# Swapping side chains on a minibinder for a bacterial ribosome-associated protein

The surface this binder covered was mostly loop: a run of acidic and basic residues with a tyrosine in the middle, bordered by short stretches of helix. It belongs to a bacterial ribosome-associated protein, and the sequence here may be just one domain of it.

Target: MVTYRITGGYIPLIQLLKALNWVEHGGEAQAAVSSGSVKCNGEVDYRKRLKVRPGDVVEFSGKQVRVIE

Starting binder, 92 residues: SLARMTVVTHKWNALYPTIIDDDGNYREENAGQLPGMARDVAAAAERAMDGRTLARLRTLLDQLVQTTTAEQFKAVGEQIDDIIDDSVEAAR

The two are predicted to dock like this:
């Protein structure tokens, strides 16, 4: 499983999707979340402003990442 | 319930970008919509949250309606984000 290291205790979900290059820009990331295409810890998550924390697993388009510190 | 909290989430998702643009600036032209959108969030939350959590959210929504700068709005909005996050996780 791919991991993504963060500092500061969390990364906003939209920023994470962009940082991984899973989307090309913020509008695409927001559309992905609002359409139900993103899962957090195995469940679809619609929260555009979700704080993703160490230990969380995010999935989009068959790709997964675990956030770590 | 998770279904009811999803409605709250969708209402909140609609409110935030109406007031704060992609650059983080306050959209003064839309400020008149804020009280009505805040009431929509509160109405959805009434069906989804327990009384203590709902009371906390209503206090923050009242504060949100009174904000006049992007920085004030974002600060209150972050606390609302935290309540919604906790309630969604509790409903899962």
């Amino acid at each position: 499983m791919v991991t993504y290291r963060i500092t500061g205790g969390y990364i906003p979900l939209i920023q994470l999707l962009k940082a991984l290059n899973w989307v090309e820009h913020g509008g695409e990331a927001q559309a992905a979340v609002s359409s139900g295409s993103v899962k957090c810890n195995g469940e679809v998550d619609y929260r555009k402003r979700l704080k993703v924390r160490p230990g969380d697993v995010v999935e989009f388009s068959g790709k997964q990442v675990r956030v770590i510190e | 319930s998770l279904a009811r909290m999803t409605v709250v989430t969708h209402k909140w998702n609609a409110l935030y970008p109406t007031i704060i643009d992609d650059d983080g600036n306050y959209r003064e032209e839309n400020a008149g919509q804020l009280p009505g959108m805040a009431r929509d969030v509160a109405a959805a939350a009434e069906r989804a949250m327990d009384g203590r959590t709902l009371a906390r959210l209503r206090t923050l929504l009242d504060q949100l309606v009174q904000t006049t700068t992007a920085e004030q709005f974002k600060a209150v909005g972050e606390q609302i984000d935290d309540i919604i996050d906790d309630s969604v996780e509790a409903a899962r």

The binder's first helix lay against the target's Tyr46 and its neighbors, while its fourth helix faced the target's Arg47, Arg49 and Lys51. Every structure and binding effect below came from a prediction model, so these are plausible guesses rather than measurements. All swaps were in the binder, and each mutant was built on the running best and compared with it.

## Thr9 to Ile and Gln63 to Arg

Thr9, in the first helix, rested against the target's Tyr46 and Arg47, while Gln63, in the third, had no lasting contact. The pair was computed to be neutral and was not kept. Ile9 touched the same two residues, Arg63 stayed clear, and the binder's Arg92 lost a hydrogen bond to the backbone of the target's Val44. Isoleucine branches like threonine, so it probably filled the space similarly.

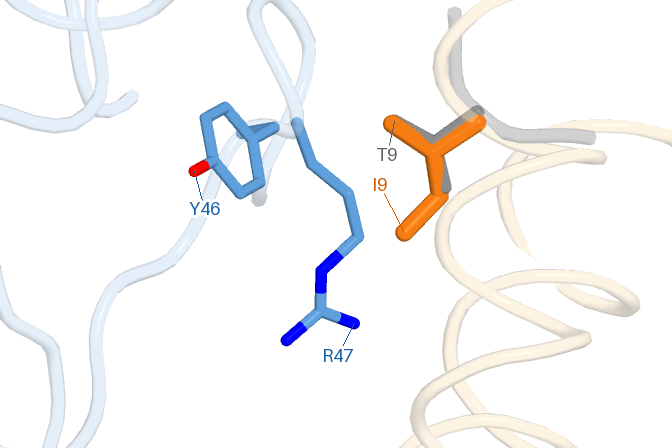
Thr9 to Ile beside Tyr46 and Arg47, with the old side chain gray, the new one orange and target residues blue. Here and below, any dashes link polar atoms that lie close in one sampled model; the text counts only contacts that most of the models share.

## Glu78 to Lys

Glu78, in the fourth helix, formed a salt bridge with the target's Lys51. Reversing its charge was computed to be unfavorable. Lys78 found no stable partner, presumably because a positive side chain had little to gain near another lysine.

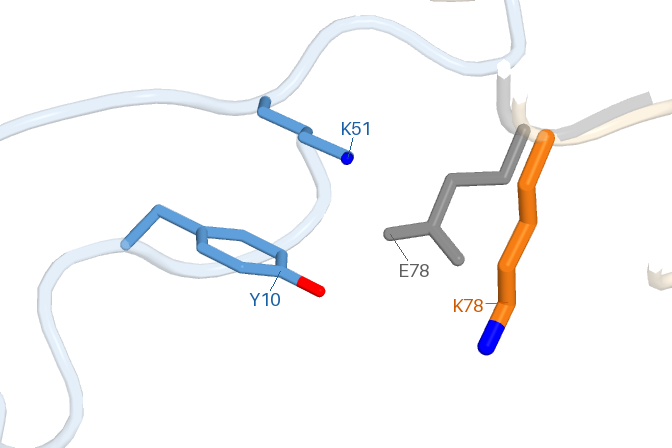
Glu78 to Lys, with the target's Tyr10 and Lys51.

## Asn13 to Tyr and Asp22 to Gln

Asn13, in the first helix, hydrogen-bonded to the backbone of the target's Tyr46 and leaned on Lys48. Asp22, in a loop, only grazed the target's Gln30. Together the swaps were computed to be strongly unfavorable, and the model could not place the binder reliably. A bulky ring may have disrupted the backbone hydrogen bond, though neither swap was tried alone.

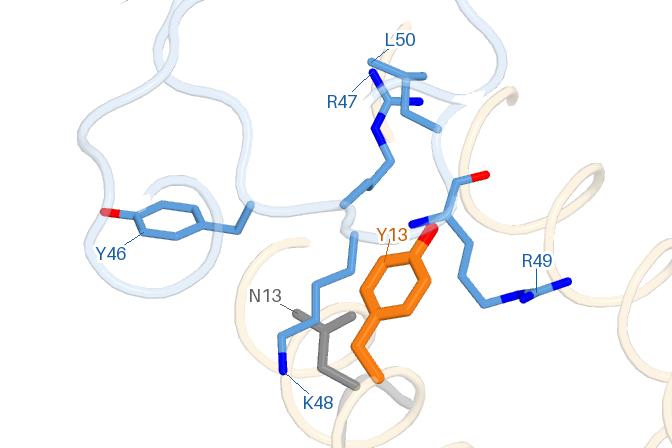
Asn13 to Tyr, laid onto the earlier design's pose near target residues Tyr46 through Leu50.

## Pro17 to Asp

Pro17 sat in the first helix without a consistent target contact. This swap was computed to be favorable, and the mutant became the running best. Asp17 made a salt bridge with the target's Lys48, which likely explained the gain, although removing a proline may also have eased the helix.

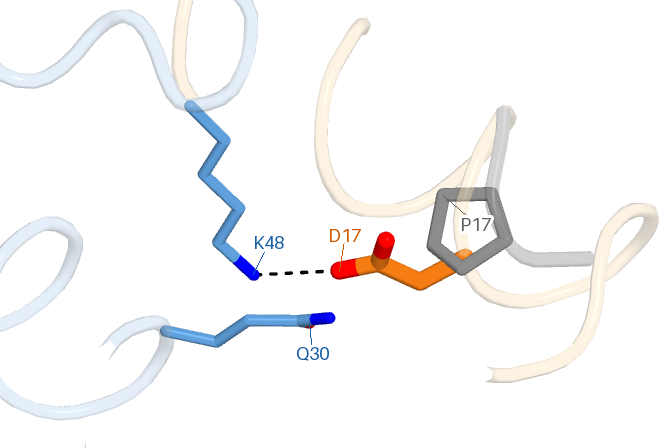
Pro17 to Asp, with the target's Gln30 and Lys48.

## Val88 to Leu and Arg92 to Glu

Val88, in the fourth helix, lay against the target's Arg47. The terminal Arg92, also near Arg47, touched the target's Glu43 and paired with Asp45. The computed effect was very unfavorable, leaving no trustworthy pose. Glutamate may have been repelled by those two acids, but leucine could have contributed too.

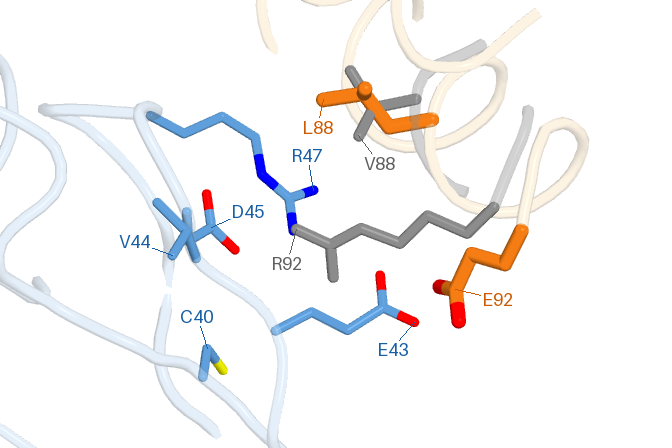
Arg92 to Glu and Val88 to Leu near the target's Glu43, Asp45 and Arg47.

## Thr6 to Ile and Glu78 to Lys

Thr6, in the first helix, touched the target's Tyr46, and Glu78 paired with Lys51. This mutant was computed to be unfavorable. Ile6 kept the tyrosine contact, while Lys78 sat close to the like charge of Lys51. Since Lys78 had been a predicted setback alone, it was the likelier cause.

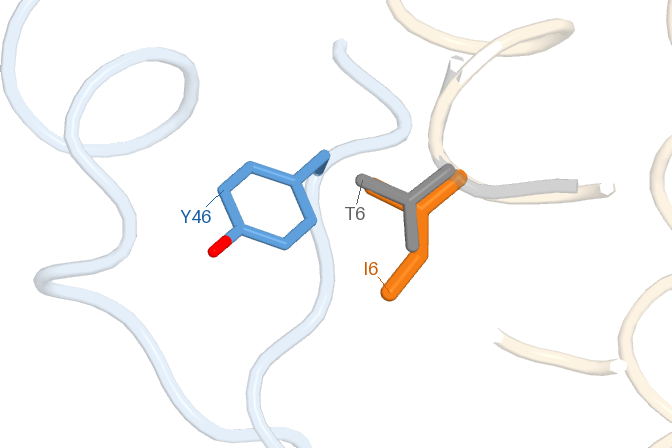
Thr6 to Ile beside the target's Tyr46.

## Trp12 to Asp and Asn13 to Gln

Trp12, in the first helix, just brushed the target's Arg49, and Asn13 held the Tyr46 backbone. Changing both was computed to be highly unfavorable, with no dependable placement. Glutamine's extra carbon may have misaligned the hydrogen bond, or losing tryptophan may have unsettled the binder's own packing.

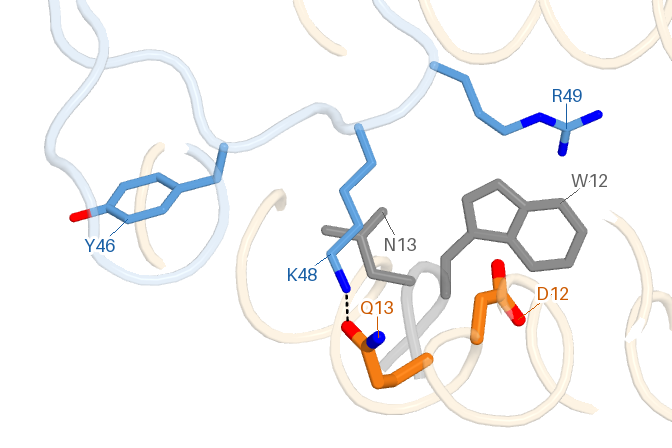
Asn13 to Gln and Trp12 to Asp, with the target's Tyr46, Lys48 and Arg49.

## Tyr16 to Trp and Val88 to Asp

Tyr16, in the first helix, rested on the target's Arg49, and Val88 on Arg47. The computed result was essentially unchanged, so the running best stood. Trp16 still met Arg49, and Asp88 gained a salt bridge with Arg47 but approached the target's negative Asp45. The binder also lost Glu78's bridge to Lys51 and Arg92's contact with Glu43, so gains and losses may have canceled.

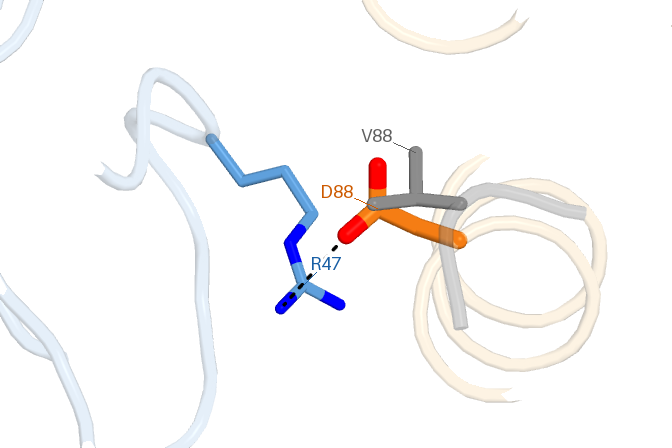
Val88 to Asp beside the target's Arg47.

## Asp17 to Asn and Asp85 to Phe

Asp17 paired with the target's Lys48, and Asp85, in the fourth helix, with Arg47. Replacing both was computed to be sharply unfavorable, and the binding pose became uncertain. Both acids were gone, and phenylalanine may have crowded Arg47, but the effects could not be separated.

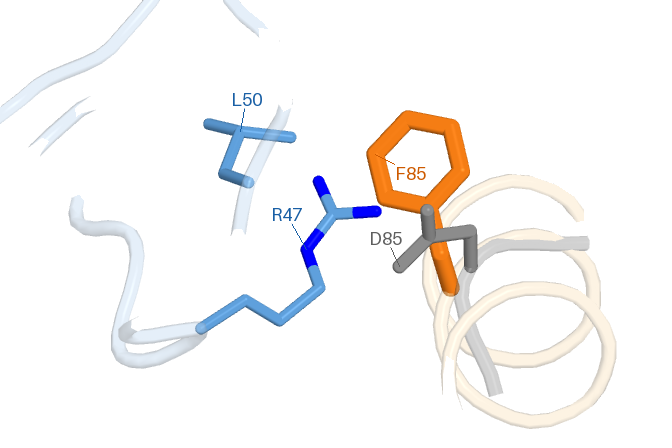
Asp85 to Phe, laid onto the earlier design's pose beside the target's Arg47 and Leu50.

## Asp81 to Arg and Arg92 to Lys

Asp81, in the fourth helix, lay against the target's Arg49 in a salt bridge, while Arg92 paired with Asp45. This combination was computed to be very unfavorable, and no reliable complex emerged. Facing arginine with arginine was the obvious suspect, though lysine's shorter reach at 92 might have mattered.

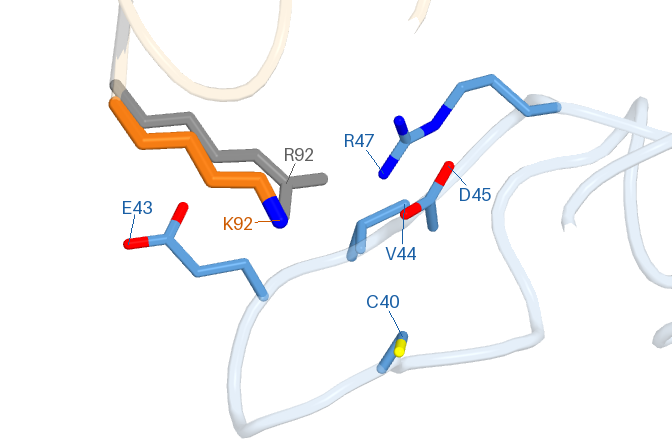
Arg92 to Lys near the target's Glu43, Asp45 and Arg47.

## Asp85 to Ala

Here only Asp85, the partner of the target's Arg47, changed. Trimming it was computed to be unfavorable. Ala85 hardly reached the arginine, which suggested that the position needed a polar group able to engage it.

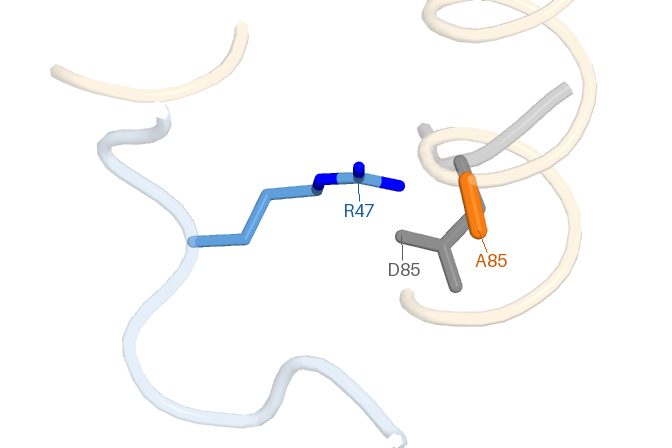
Asp85 to Ala beside the target's Arg47.

## Asp81 to Lys and Asp85 to Glu

These aspartates bridged to the target's Arg49 and Arg47, respectively. The mutant was computed to be strongly unfavorable, without a credible pose. Again a positive charge at 81 probably opposed Arg49, although the longer acid at 85 could have shared the blame.

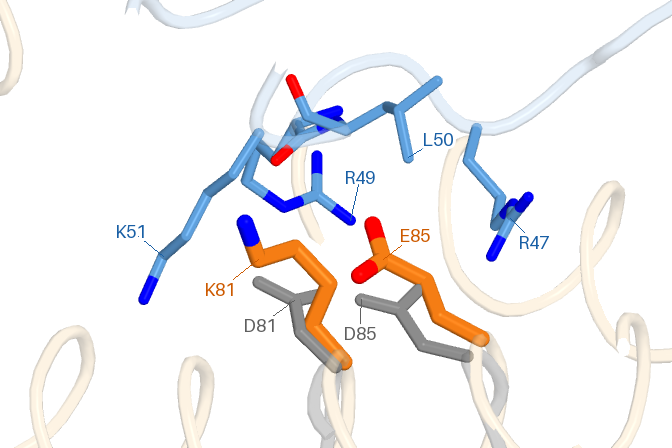
Asp85 to Glu and Asp81 to Lys, laid onto the earlier design's pose near the target's Arg47, Arg49 and Lys51.

## Asp85 to Ser and Val88 to Ile

Both old residues met the target's Arg47, Asp85 through charge and Val88 through packing. The pair was computed to be favorable and became the running best. Ser85 hydrogen-bonded to Arg47, Ile88 lay against it, and the binder's Glu89 no longer sat near the target's like-charged Asp45. A small polar partner plus a larger hydrophobic one apparently suited the arginine, though neither could take sole credit.

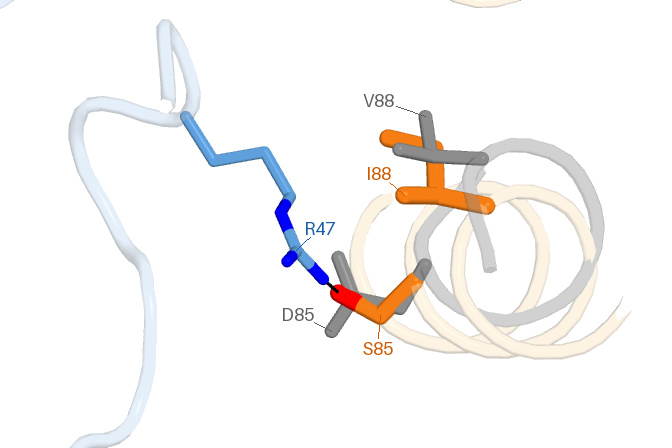
Asp85 to Ser and Val88 to Ile around the target's Arg47.

## Glu29 to Ala

Glu29, in the second helix, had no regular contact with the target. Its replacement was computed to make no real difference and was dropped. Ala29 also stayed away from the interface, which probably explained the indifference.

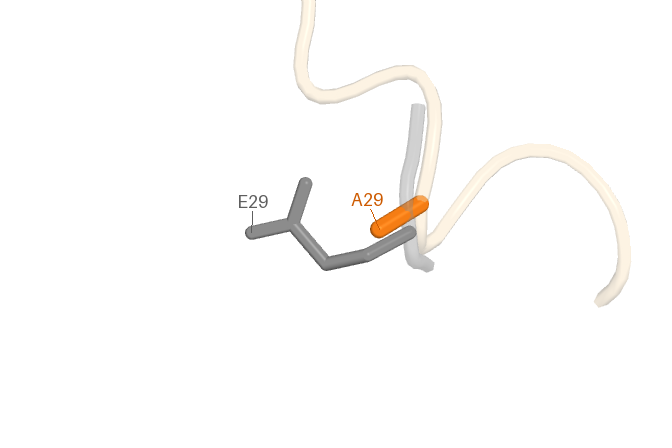
Glu29 to Ala, with no target residue close enough to draw.

## Tyr16 to His and Asp17 to Tyr

Tyr16 leaned on the target's Arg49, and Asp17 paired with Lys48. Computed to be favorable, this mutant took over as the running best. His16 stayed on Arg49, while Tyr17 spread across the target's Gln30, Lys48 and Arg49. Elsewhere, the binder's His10 reached the target's Ser34, Asp22 reached Gly26, and Asn13 added a hydrogen bond to the Lys48 backbone. Broader packing seemed to outweigh the lost salt bridge, but the swaps were only tested together.

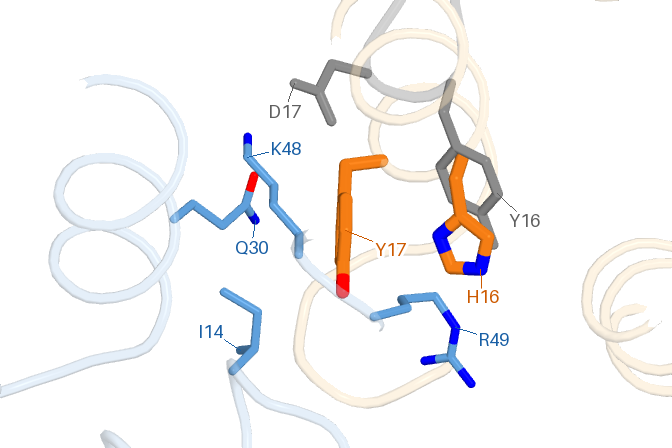
Asp17 to Tyr and Tyr16 to His, with the target's Gln30, Lys48 and Arg49.

## Thr9 to Ser

Thr9 still nestled against the target's Tyr46 and Arg47. Removing its methyl group was computed to be strongly unfavorable. Ser9 only skimmed both residues, and the binder's Asn13 lost its bond to the Lys48 backbone. Given that isoleucine had been tolerated, bulk probably mattered more here than the hydroxyl.

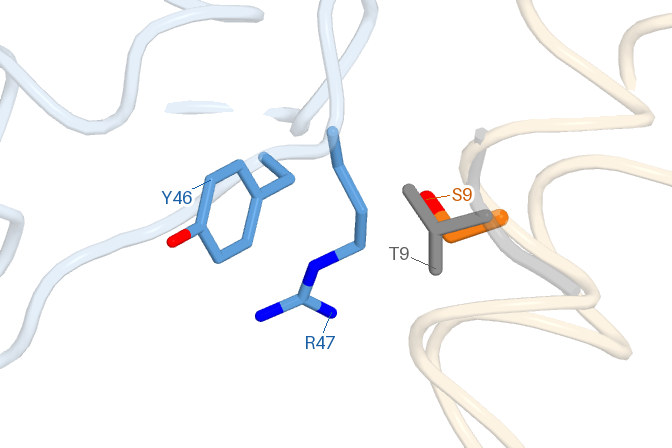
Thr9 to Ser beside the target's Tyr46 and Arg47.

## The overall best design

The best design carried His16, Tyr17, Ser85 and Ile88. It was computed to be far more favorable than the start, with a confidently predicted interface.

Final binder: SLARMTVVTHKWNALHYTIIDDDGNYREENAGQLPGMARDVAAAAERAMDGRTLARLRTLLDQLVQTTTAEQFKAVGEQIDDIISDSIEAAR

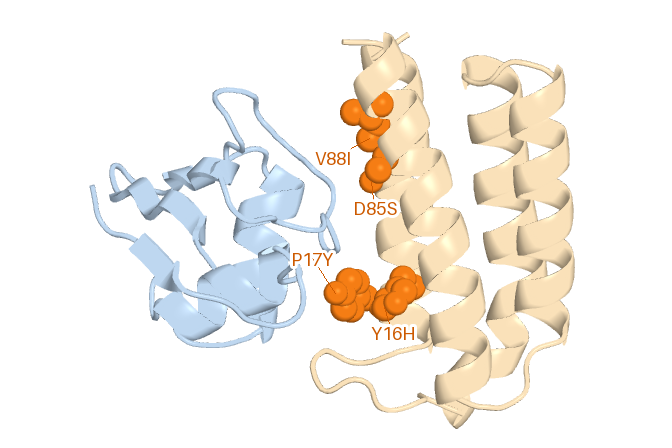
The whole final complex, with the target pale blue, the binder pale orange and side chains that differ from the start as orange spheres.

## What this target wants

The predictions favor a binder that grips the target's loop from Tyr46 to Lys51 with two helices. On the first, Thr6, His10 and a branched side chain at 9 cover the target's Tyr46, and Asn13 bonds to the loop's backbone. Rings at 16 and 17 lie against the long side chains of the target's Arg49 and Lys48.

On the fourth helix, the predictions favor acids at 78 and 82 for the target's Lys51, at 81 for Arg49 and at 89 for Arg47. They also favor a small polar residue at 85 together with isoleucine at 88, both against Arg47, and a terminal Arg92 for the target's Asp45.

They argue against positive charge at 78, serine at 9 and alanine at 85. Positive charge at 81, larger residues at 13 and replacing Arg92 also look risky, though that evidence came only from paired swaps.